Target: ribosome-binding factor A from the Parcubacteria group, possibly one domain of it: MSNFRDIKIENRVKELSASFIEREASPSSLITVTRVLMSKDSKKAKIMISVLPKEKENAAYGFIKRNLGEMRKYISSSLKINPIPFLDVEIDEGEKNRQKIDELLNNS
Starting binder, a 68-residue minibinder: DLEKIIENFNNFVYNTKVVRWLKRMIKEAEKEGDKKEAKKYKKALKEVKEMRKEALKKYFYYVKKALQ

Co-folded model of the target and the binder:
């Protein structure tokens, strides 16, 4: 169960990670931060992403994985909260709206 | 009902981002002369605009329902 501090951190991490990705990622795919989940001990934050089109998913994941350190630095510079959680990334598979859009992109 | 309100608002926001991205991809495909790619994105854009409109309609429907 998240407390107010965890909810505040999750929202700020979501906003700042999205900003970082928008500045740094290739425009050839749409990468969206859908959720941020704090670990029970509040030491880690998992950034959930969705990617369009789906065939760009692995490239997007790899890009973010390689840049987690730089992303943490960016977030840290914007937050006064200490310690900043360590970041990880995971693909968010479970959204029907996104799946429908991906089908549209693959039916040519 | 609160979950449905949030879900449809989030879909509206997401679909708005997809519309913006598709417009950019169409422009790029046309610049490259890739007519097949441009046509694919234009077709998807039309459908996503409808999905965005539907999400907004559902959002207002559930908000209205919750106020009863």
């Amino acid at each position: 169960m998240s407390n107010f501090r965890d909810i505040k951190i999750e929202n700020r991490v979501k906003e700042l990670s999205a900003s970082f990705i928008e500045r740094e990622a290739s425009p050839s795919s749409l990468i969206t931060v859908t959720r941020v989940l704090m670990s029970k001990d509040s030491k880690k934050a998992k950034i959930m992403i969705s990617v369009l089109p789906k065939e760009k998913e692995n490239a997007a994941y790899g890009f973010i994985k390689r840049n987690l350190g730089e992303m943490r630095k960016y977030i840290s510079s914007s937050l006064k909260i200490n310690p900043i959680p360590f970041l990880d990334v995971e693909i968010d598979e479970g959204e029907k709206n996104r799946q429908k859009i991906d089908e549209l992109l693959n039916n040519s | 009902d609160l979950e449905k309100i949030i879900e449809n608002f989030n879909n509206f926001v997401y679909n708005t981002k997809v519309v913006r991205w598709l417009k950019r991809m169409i422009k790029e495909a046309e610049k490259e002369g890739d007519k097949k790619e441009a046509k694919k994105y234009k077709k998807a854009l039309k459908e996503v605009k409808e999905m965005r409109k539907e999400a907004l309609k559902k959002y207002f429907y559930y908000v209205k329902k919750a106020l009863q």
All structures and outcomes below were computed by a structure prediction model, and none has been checked by experiment.

The first candidate carried three helix 1 mutations, Y14L, K17R and V18M. For this variant, we'd expect binding to be weaker than the running best's, which at this point was the starting design. Binder Y14 had lain against target T32, L52, R98 and I101; L14 kept T32, met N97 and lost the rest. M18 held target L30 but gave up L52 and I101, and R17 touched L30 only lightly, much as K17 had. Binder N11 and N15 also lost their contacts with target N97. Leucine has no aromatic ring, which may be part of the loss, but the three mutations were not separated. The starting design was kept.

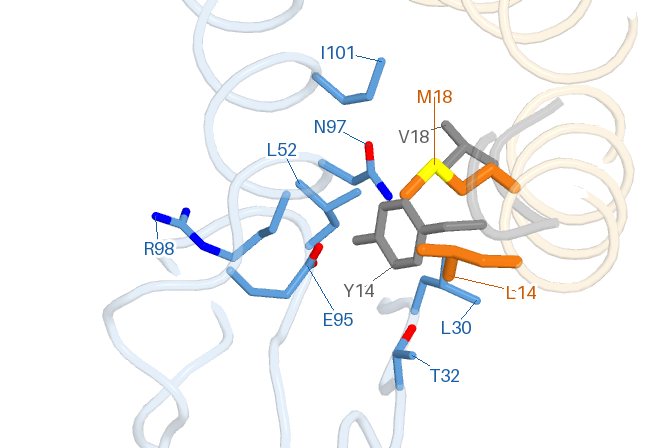
Close-up of Y14L and V18M, with the old side chains gray, the new ones orange and target residues, including T32, L52, N97 and I101, in blue. Dashes in these pictures mark polar contacts in a single prediction; the discussion ignores those that don't recur across predictions.

A change was made to the binder: R24L and M25Y on helix 1, with V48N on helix 2. The predicted outcome for binding was a steep decline. In the running best, R24 grazed target P27, M25 sat against S28 and V48 against I101. The model could not settle on a placement for the variant, so its new contacts can't be read. One plausible factor is N48, which put a polar amide where a greasy side chain had met an isoleucine. The running best stood.

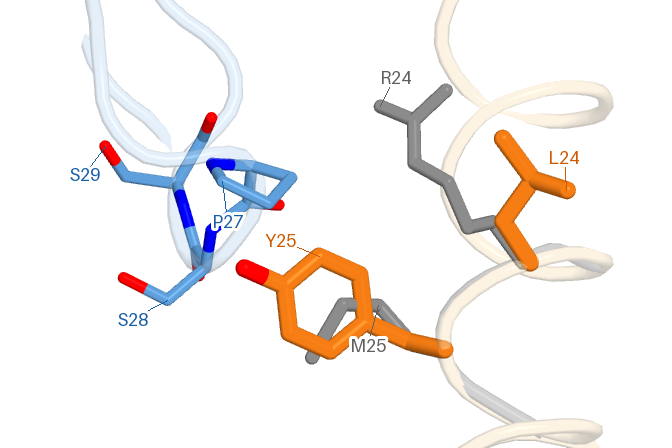
Close-up of M25Y and R24L, laid onto the earlier design's pose, near target P27, S28 and S29.

Y59F, on helix 2, when placed in the running best, was predicted to leave binding to the target about where it was. Neither the tyrosine nor the phenylalanine had a steady contact with the target. The mutation removes only a hydroxyl, and at a position away from the interface that probably matters little. Y59 was retained.

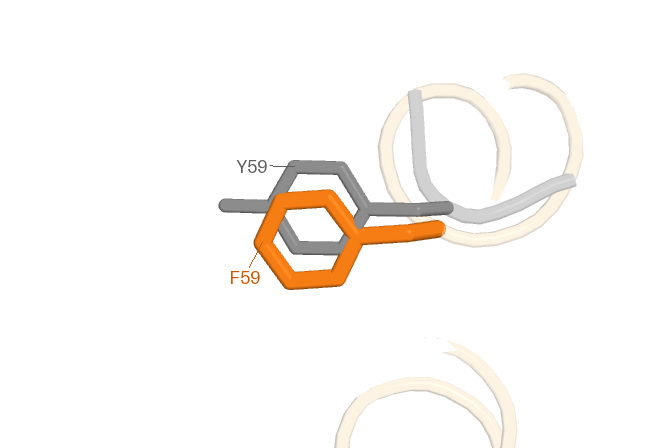
Close-up of Y59F, with no target residue close enough to be drawn.

The next candidate combined Y14H on helix 1 with K40I and A44K on helix 2. Against the target, this variant was predicted to perform worse than the running best. Y14 had its four contacts, K40 lay against target S108, and A44 lightly touched L104 and L105. No reliable pose emerged for the variant. K44 would bring a charge close to two leucines, which may have hurt, but the result can't be pinned on any one of the three. None was carried forward.

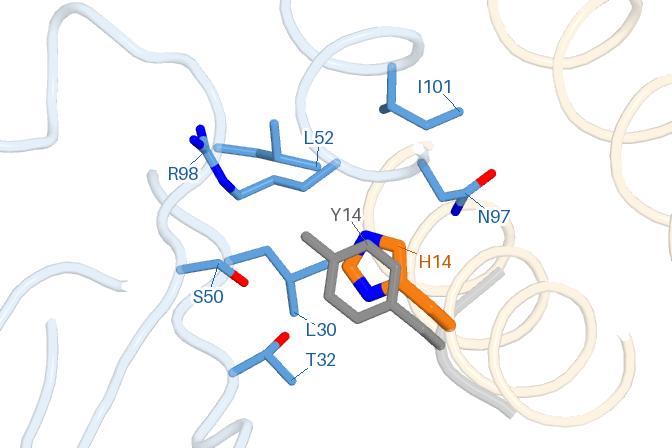
Close-up of Y14H near target T32, L52, N97, R98 and I101.

With E37D on helix 2, the association of this binder with the target seemed, in the model, to hold about level. Position 37 had no steady target contact before or after. Aspartate keeps the negative charge and is one carbon shorter, so a small change far from the target would be expected to pass unnoticed. E37 stayed.

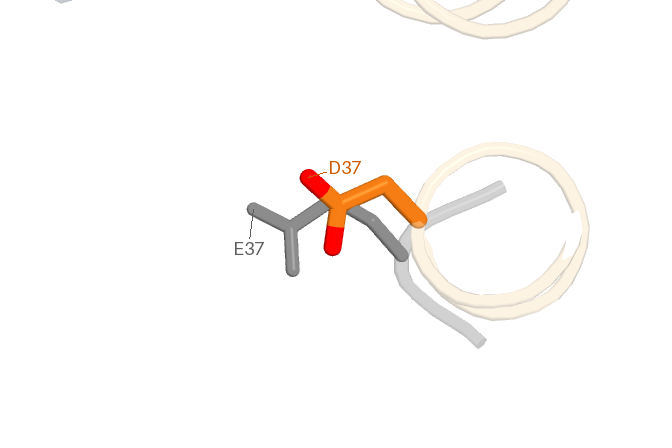
Close-up of E37D, with no target residue close enough to be drawn.

Three helix 2 mutations came next: K40F, Y41V and M51Y. For this variant, we'd expect binding to be on par with the running best's. F40 kept target S108 and added L105, while V41 lost the L105 contact that Y41 had made. Y51 held K100 and I101 and reached L104 as well. On helix 1, Y14 moved off target L52 and R98 and onto N97. Gains and losses may have roughly cancelled. The running best was unchanged.

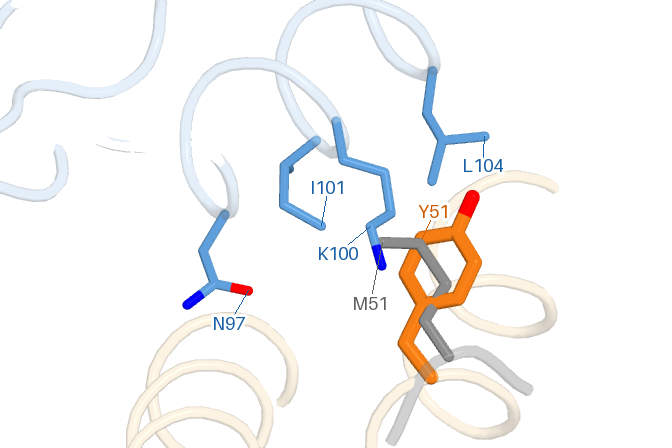
Close-up of M51Y near target N97, K100, I101 and L104.

A change was made to the binder: Y14A and R24K on helix 1, and A44D on helix 2. The predicted outcome for binding was a large decline. Again the model gave no dependable pose. Alanine is too small to replace what Y14 did against target T32, L52, R98 and I101, and that is a likely contributor. D44 also placed a charge near L104 and L105, so the blame may be shared. All three were dropped.

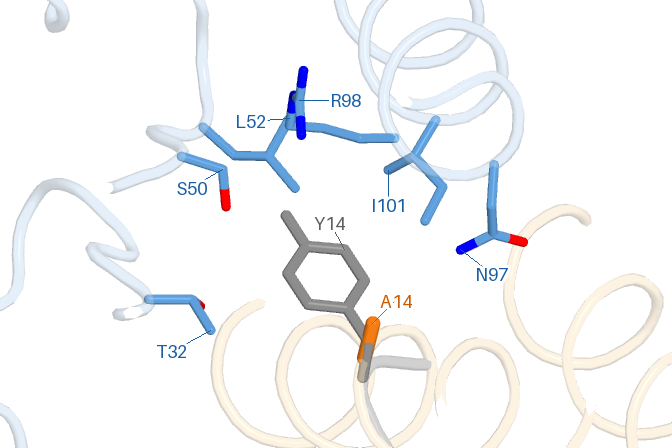
Close-up of Y14A, laid onto the earlier design's pose, near target T32, L52, N97, R98 and I101.

R20K, on helix 1, when placed in the running best, was predicted to leave binding to the target about where it was. R20 had no steady target contact at this stage, and neither did K20. Both side chains are positively charged, so the swap probably changed little that the target could sense. R20 was kept.

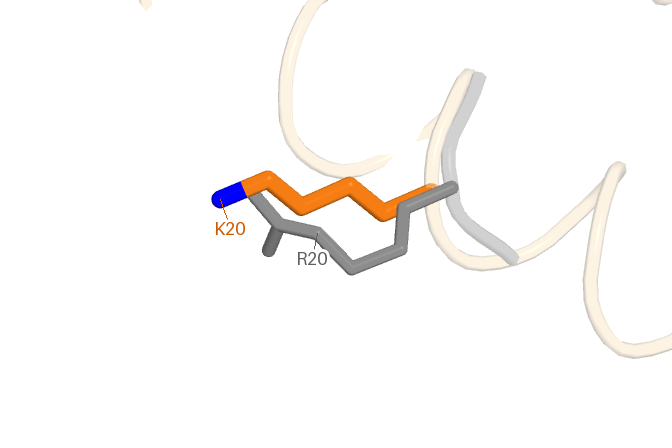
Close-up of R20K, with no target residue close enough to be drawn.

Against the target, the V48A variant was predicted to perform on par with the running best. On helix 2, V48 had packed against target I101, and the smaller A48 only brushed it. Elsewhere, Y14 traded L52 and R98 for N97, and W21 gained S28. This was a single mutation, so it suggests that the valine's extra bulk is not essential here. V48 remained in the running best.

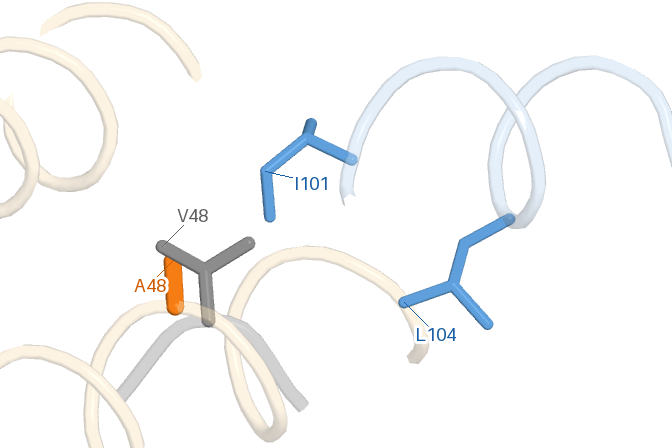
Close-up of V48A near target I101 and L104.

With L22T on helix 1, the association of this binder with the target seemed, in the model, to improve. L22 had only brushed target L105, and T22 had no steady contact at all. Y14 again moved from L52 and R98 to N97, and N11 now hydrogen-bonded to N97, but the same shifts had appeared in candidates that were no better. The contacts therefore don't explain the gain. L22T was carried forward into a new running best.

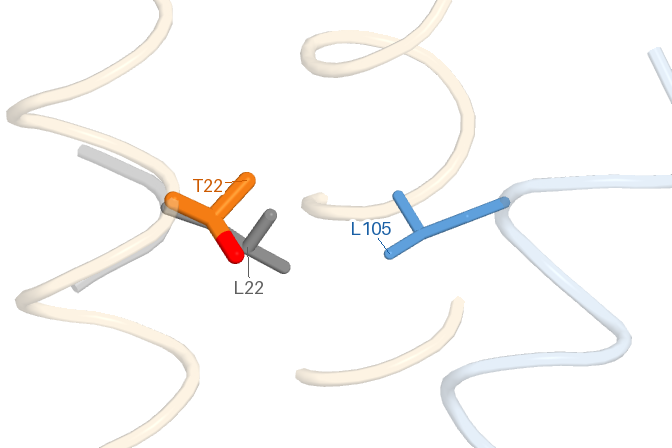
Close-up of L22T near target L105.

On top of T22, three helix 1 mutations were tried together: N11E, V18I and W21F. For this variant, we'd expect binding to be much weaker than the running best's. E11 still hydrogen-bonded to target N97. I18 packed on L52 rather than on L30 and I101. F21 covered S28, S29, L30 and L52 but lost P53 and L105, which W21 had reached. Phenylalanine's smaller ring may account for some of the loss, though the other two mutations could have contributed. The running best, with T22, stood.

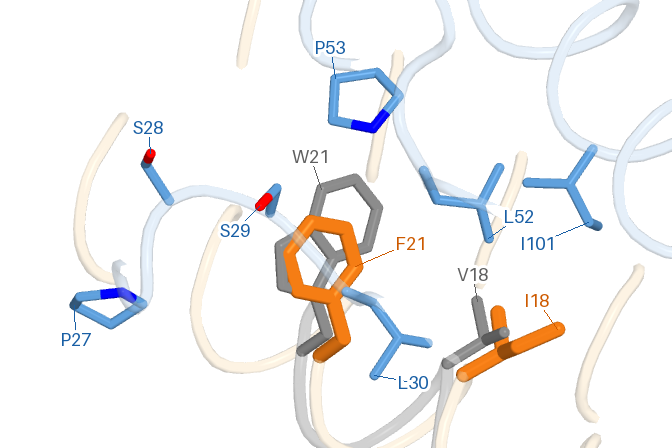
Close-up of W21F and V18I near target S28, L30, L52, P53 and I101.

A change was made to the binder: K4N, W21F and R24K, all on helix 1. The predicted outcome for binding was a marked decline. Position 4 touched nothing on the target in either version. F21 kept P53 this time but again lost L105. K24 gained a hydrogen bond to the backbone of target P27, and Y14 gained one to S50, yet neither rescued the variant. The smaller ring at 21 is again a reasonable suspect, not a proven one. None of the three was kept.

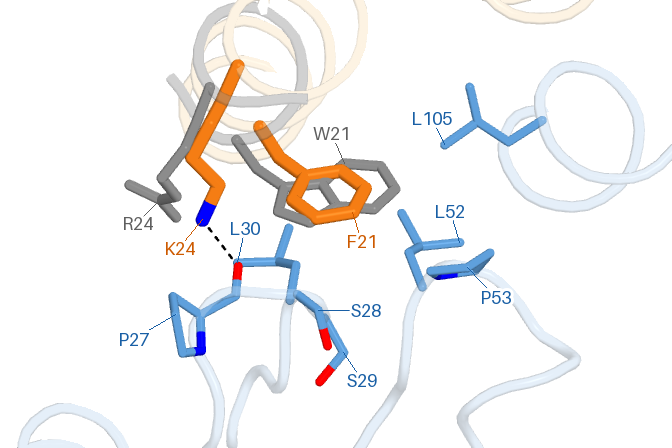
Close-up of W21F and R24K near target P27, S28, L30, P53 and L105.

Y14Q and K17L on helix 1, with E47A on helix 2, when placed in the running best, were predicted to shift binding to the target unfavorably. Q14 hydrogen-bonded to target S50, E95 and N97 but no longer packed on T32. L17 made only light contact with L30 and T32, and A47 still packed on L104 as E47 had. The added hydrogen bonds evidently did not make up the difference in the model; losing the aromatic ring may be why. Y14, K17 and E47 stayed.

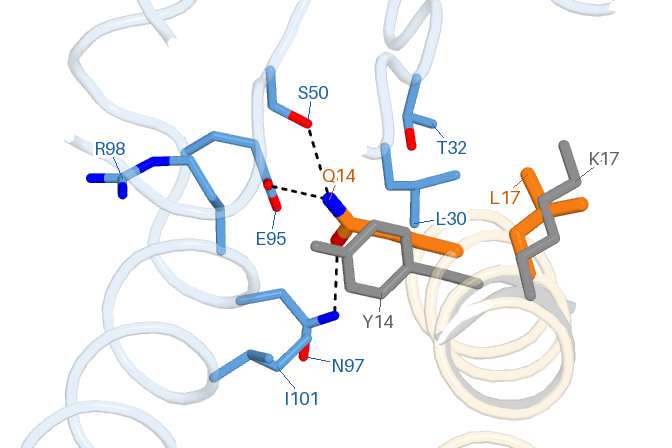
Close-up of Y14Q and K17L near target L30, T32, S50, E95 and N97.

The following candidate placed Y14K on helix 1 and K43D and E47K on helix 2. Against the target, this variant was predicted to perform far worse than the running best. Y14 had packed on target T32 and N97, E47 on L104, and K43 had grazed N107 and S108. No trustworthy pose came out for the variant. K14 would put a positive charge in a region that already holds target R98, a possible source of repulsion. The running best was untouched.

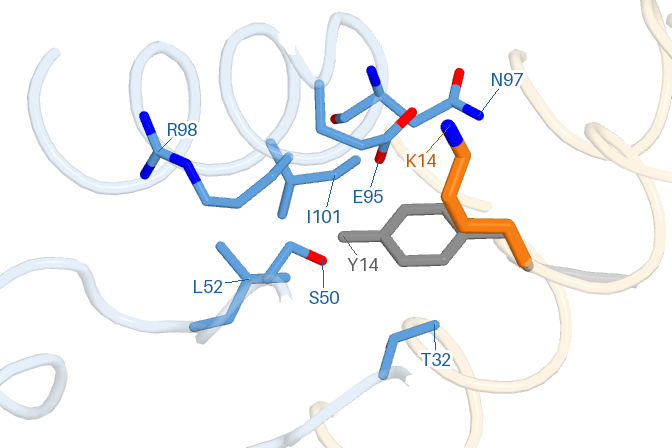
Close-up of Y14K, laid onto the earlier design's pose, near target T32, E95, N97 and R98.

With N11R on helix 1 and K43I and V48T on helix 2, the association of this binder with the target seemed, in the model, to hold about level. R11 gave up the hydrogen bond to target N97 and came near K100, which has the same charge. I43 packed on S108, T48 brushed I101 and L104 just as V48 had, and M51 lost I101. The unfavorable charge pairing may have been offset by contacts such as I43's. These mutations were not adopted.

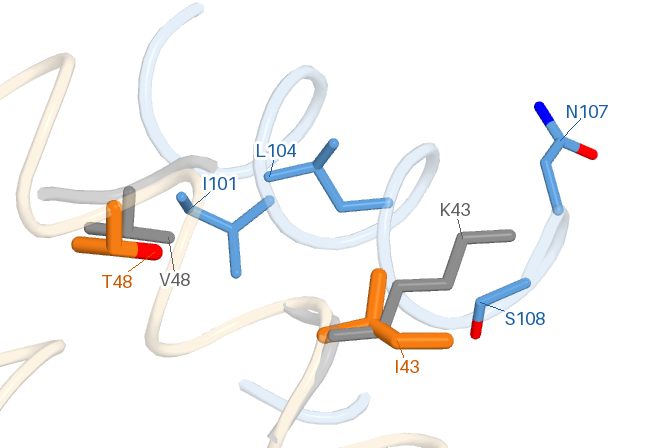
Close-up of V48T and K43I near target I101, L104, N107 and S108.

Next came N11E, W21F and M25K, all on helix 1. For this variant, we'd expect binding to be much weaker than the running best's. The running best had N11 hydrogen-bonded to target N97, W21 spread over S29, L30, L52, P53 and L105, and M25 against S28. The model found no clear placement for the variant. F21 offers less surface than tryptophan, and K25 swaps a greasy side chain for a charged one; either may matter. The running best did not change.

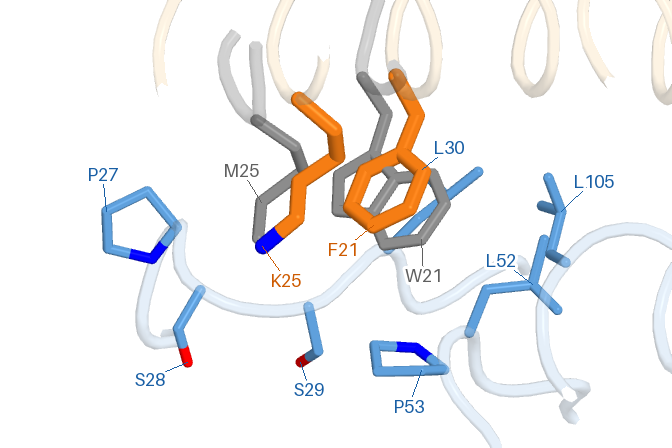
Close-up of W21F and M25K near target P27, S28, L30, L52 and L105.

A change was made to the binder: Y14H, V19I and T22L, all on helix 1. The predicted outcome for binding was an improvement. H14 packed on target T32 and R98 and hydrogen-bonded to N97, where Y14 had packed on T32 and N97. I19 touched nothing steadily, and L22, the starting residue restored, again brushed L105. Histidine is both aromatic and polar, which may suit this mixed patch, but Y14H had also been part of a weaker candidate, so the credit is unassigned. All three mutations were carried forward.

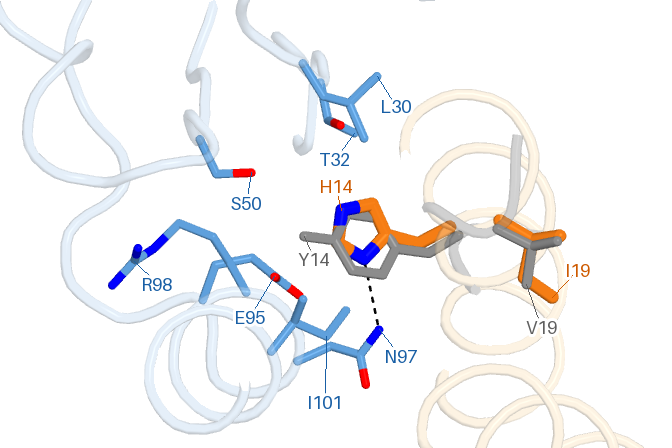
Close-up of Y14H and V19I near target L30, T32, N97 and R98.

L22I, on helix 1, when placed in the running best, was predicted to leave binding to the target about where it was. I22 lost the light touch on target L105, and W21 no longer packed on S28. Leucine and isoleucine have the same size and greasiness, which fits a neutral result at a position with so little contact. L22 was kept.

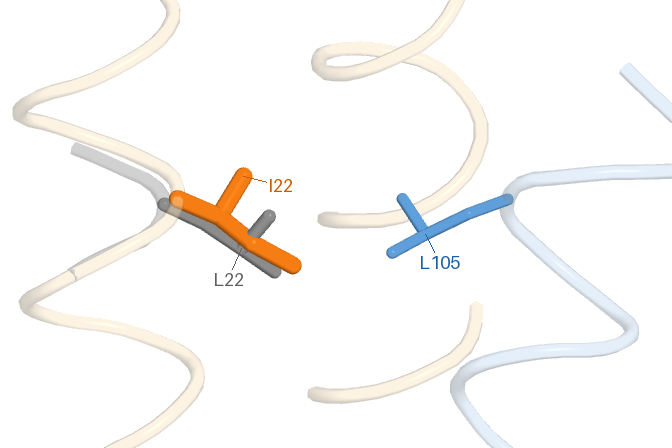
Close-up of L22I near target L105.

The last candidate joined K17L and L22A on helix 1 with K57R on helix 2. Against the target, this variant was predicted to perform better than the running best. L17 packed on target L30, which K17 had only brushed. A22 and R57 had no steady target contact. Nearby, binder R20 formed a salt bridge with target E22, and K40 and A44 packed on L105. A greasy side chain facing L30 is a sensible partner, but the three mutations were not tested apart. All were carried forward.

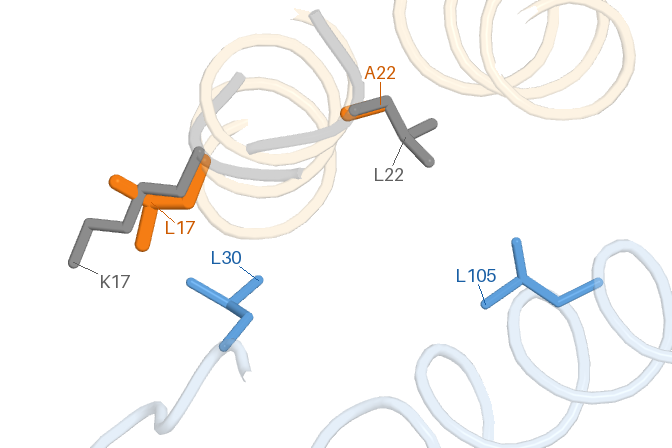
Close-up of K17L and L22A near target L30 and L105.

This candidate was the best overall, predicted to bind far better than the starting design, from which it differs by Y14H, K17L, V19I, L22A and K57R: DLEKIIENFNNFVHNTLVIRWAKRMIKEAEKEGDKKEAKKYKKALKEVKEMRKEALRKYFYYVKKALQ

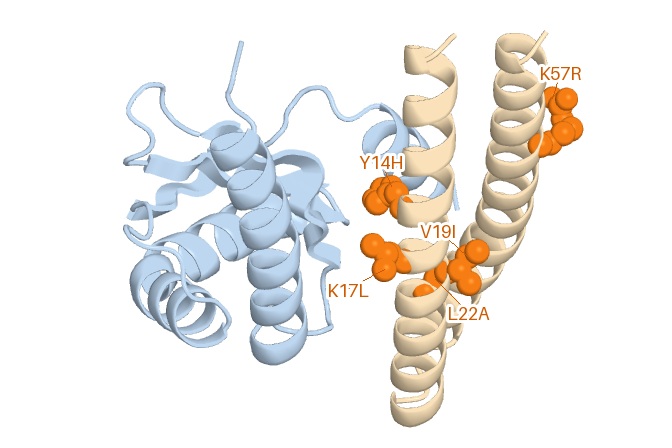
The whole final complex, with the target pale blue, the binder pale orange and the side chains that differ from the start shown as orange spheres.

Taken together, the predictions favor a binder that lays a broad aromatic side chain over target S29, L30, L52, P53 and L105. W21 does this while hydrogen-bonding to the backbone of P27. Every candidate with W21F fell far behind, though always with other mutations alongside. Around it, the predictions favor greasy side chains: V18 toward L30 and I101, and M25 toward S28. L17 against L30 appeared in one stronger and one weaker candidate, so its value depends on its companions or remains unproven.

Position 14 faces T32, N97 and R98, and there the predictions favor an aromatic side chain that can also hydrogen-bond. Tyrosine served well and histidine is in the final design, though histidine's record is mixed. Leucine, alanine, glutamine and lysine all came in weaker combinations. Near N97, N11 and N15 supply polar contacts; glutamate at 11 appeared only in much weaker candidates, while arginine was tolerated in one mixture.

On helix 2, K40, Y41, A44, E47, V48 and M51 line up along L104, L105, I101, K100 and S108. Small or greasy residues look safe at 48, since alanine alone cost nothing, while asparagine appeared in a much weaker mixture. At 44, the predictions advise against a charge, with the caveat that both charged versions came with other mutations. Position 22 makes little contact, yet threonine alone improved the starting design, so even an edge position is worth testing. Positions 20, 37 and 59 accepted close substitutes without predicted cost, but R20 later paired with target E22, a reason to keep a positive charge there.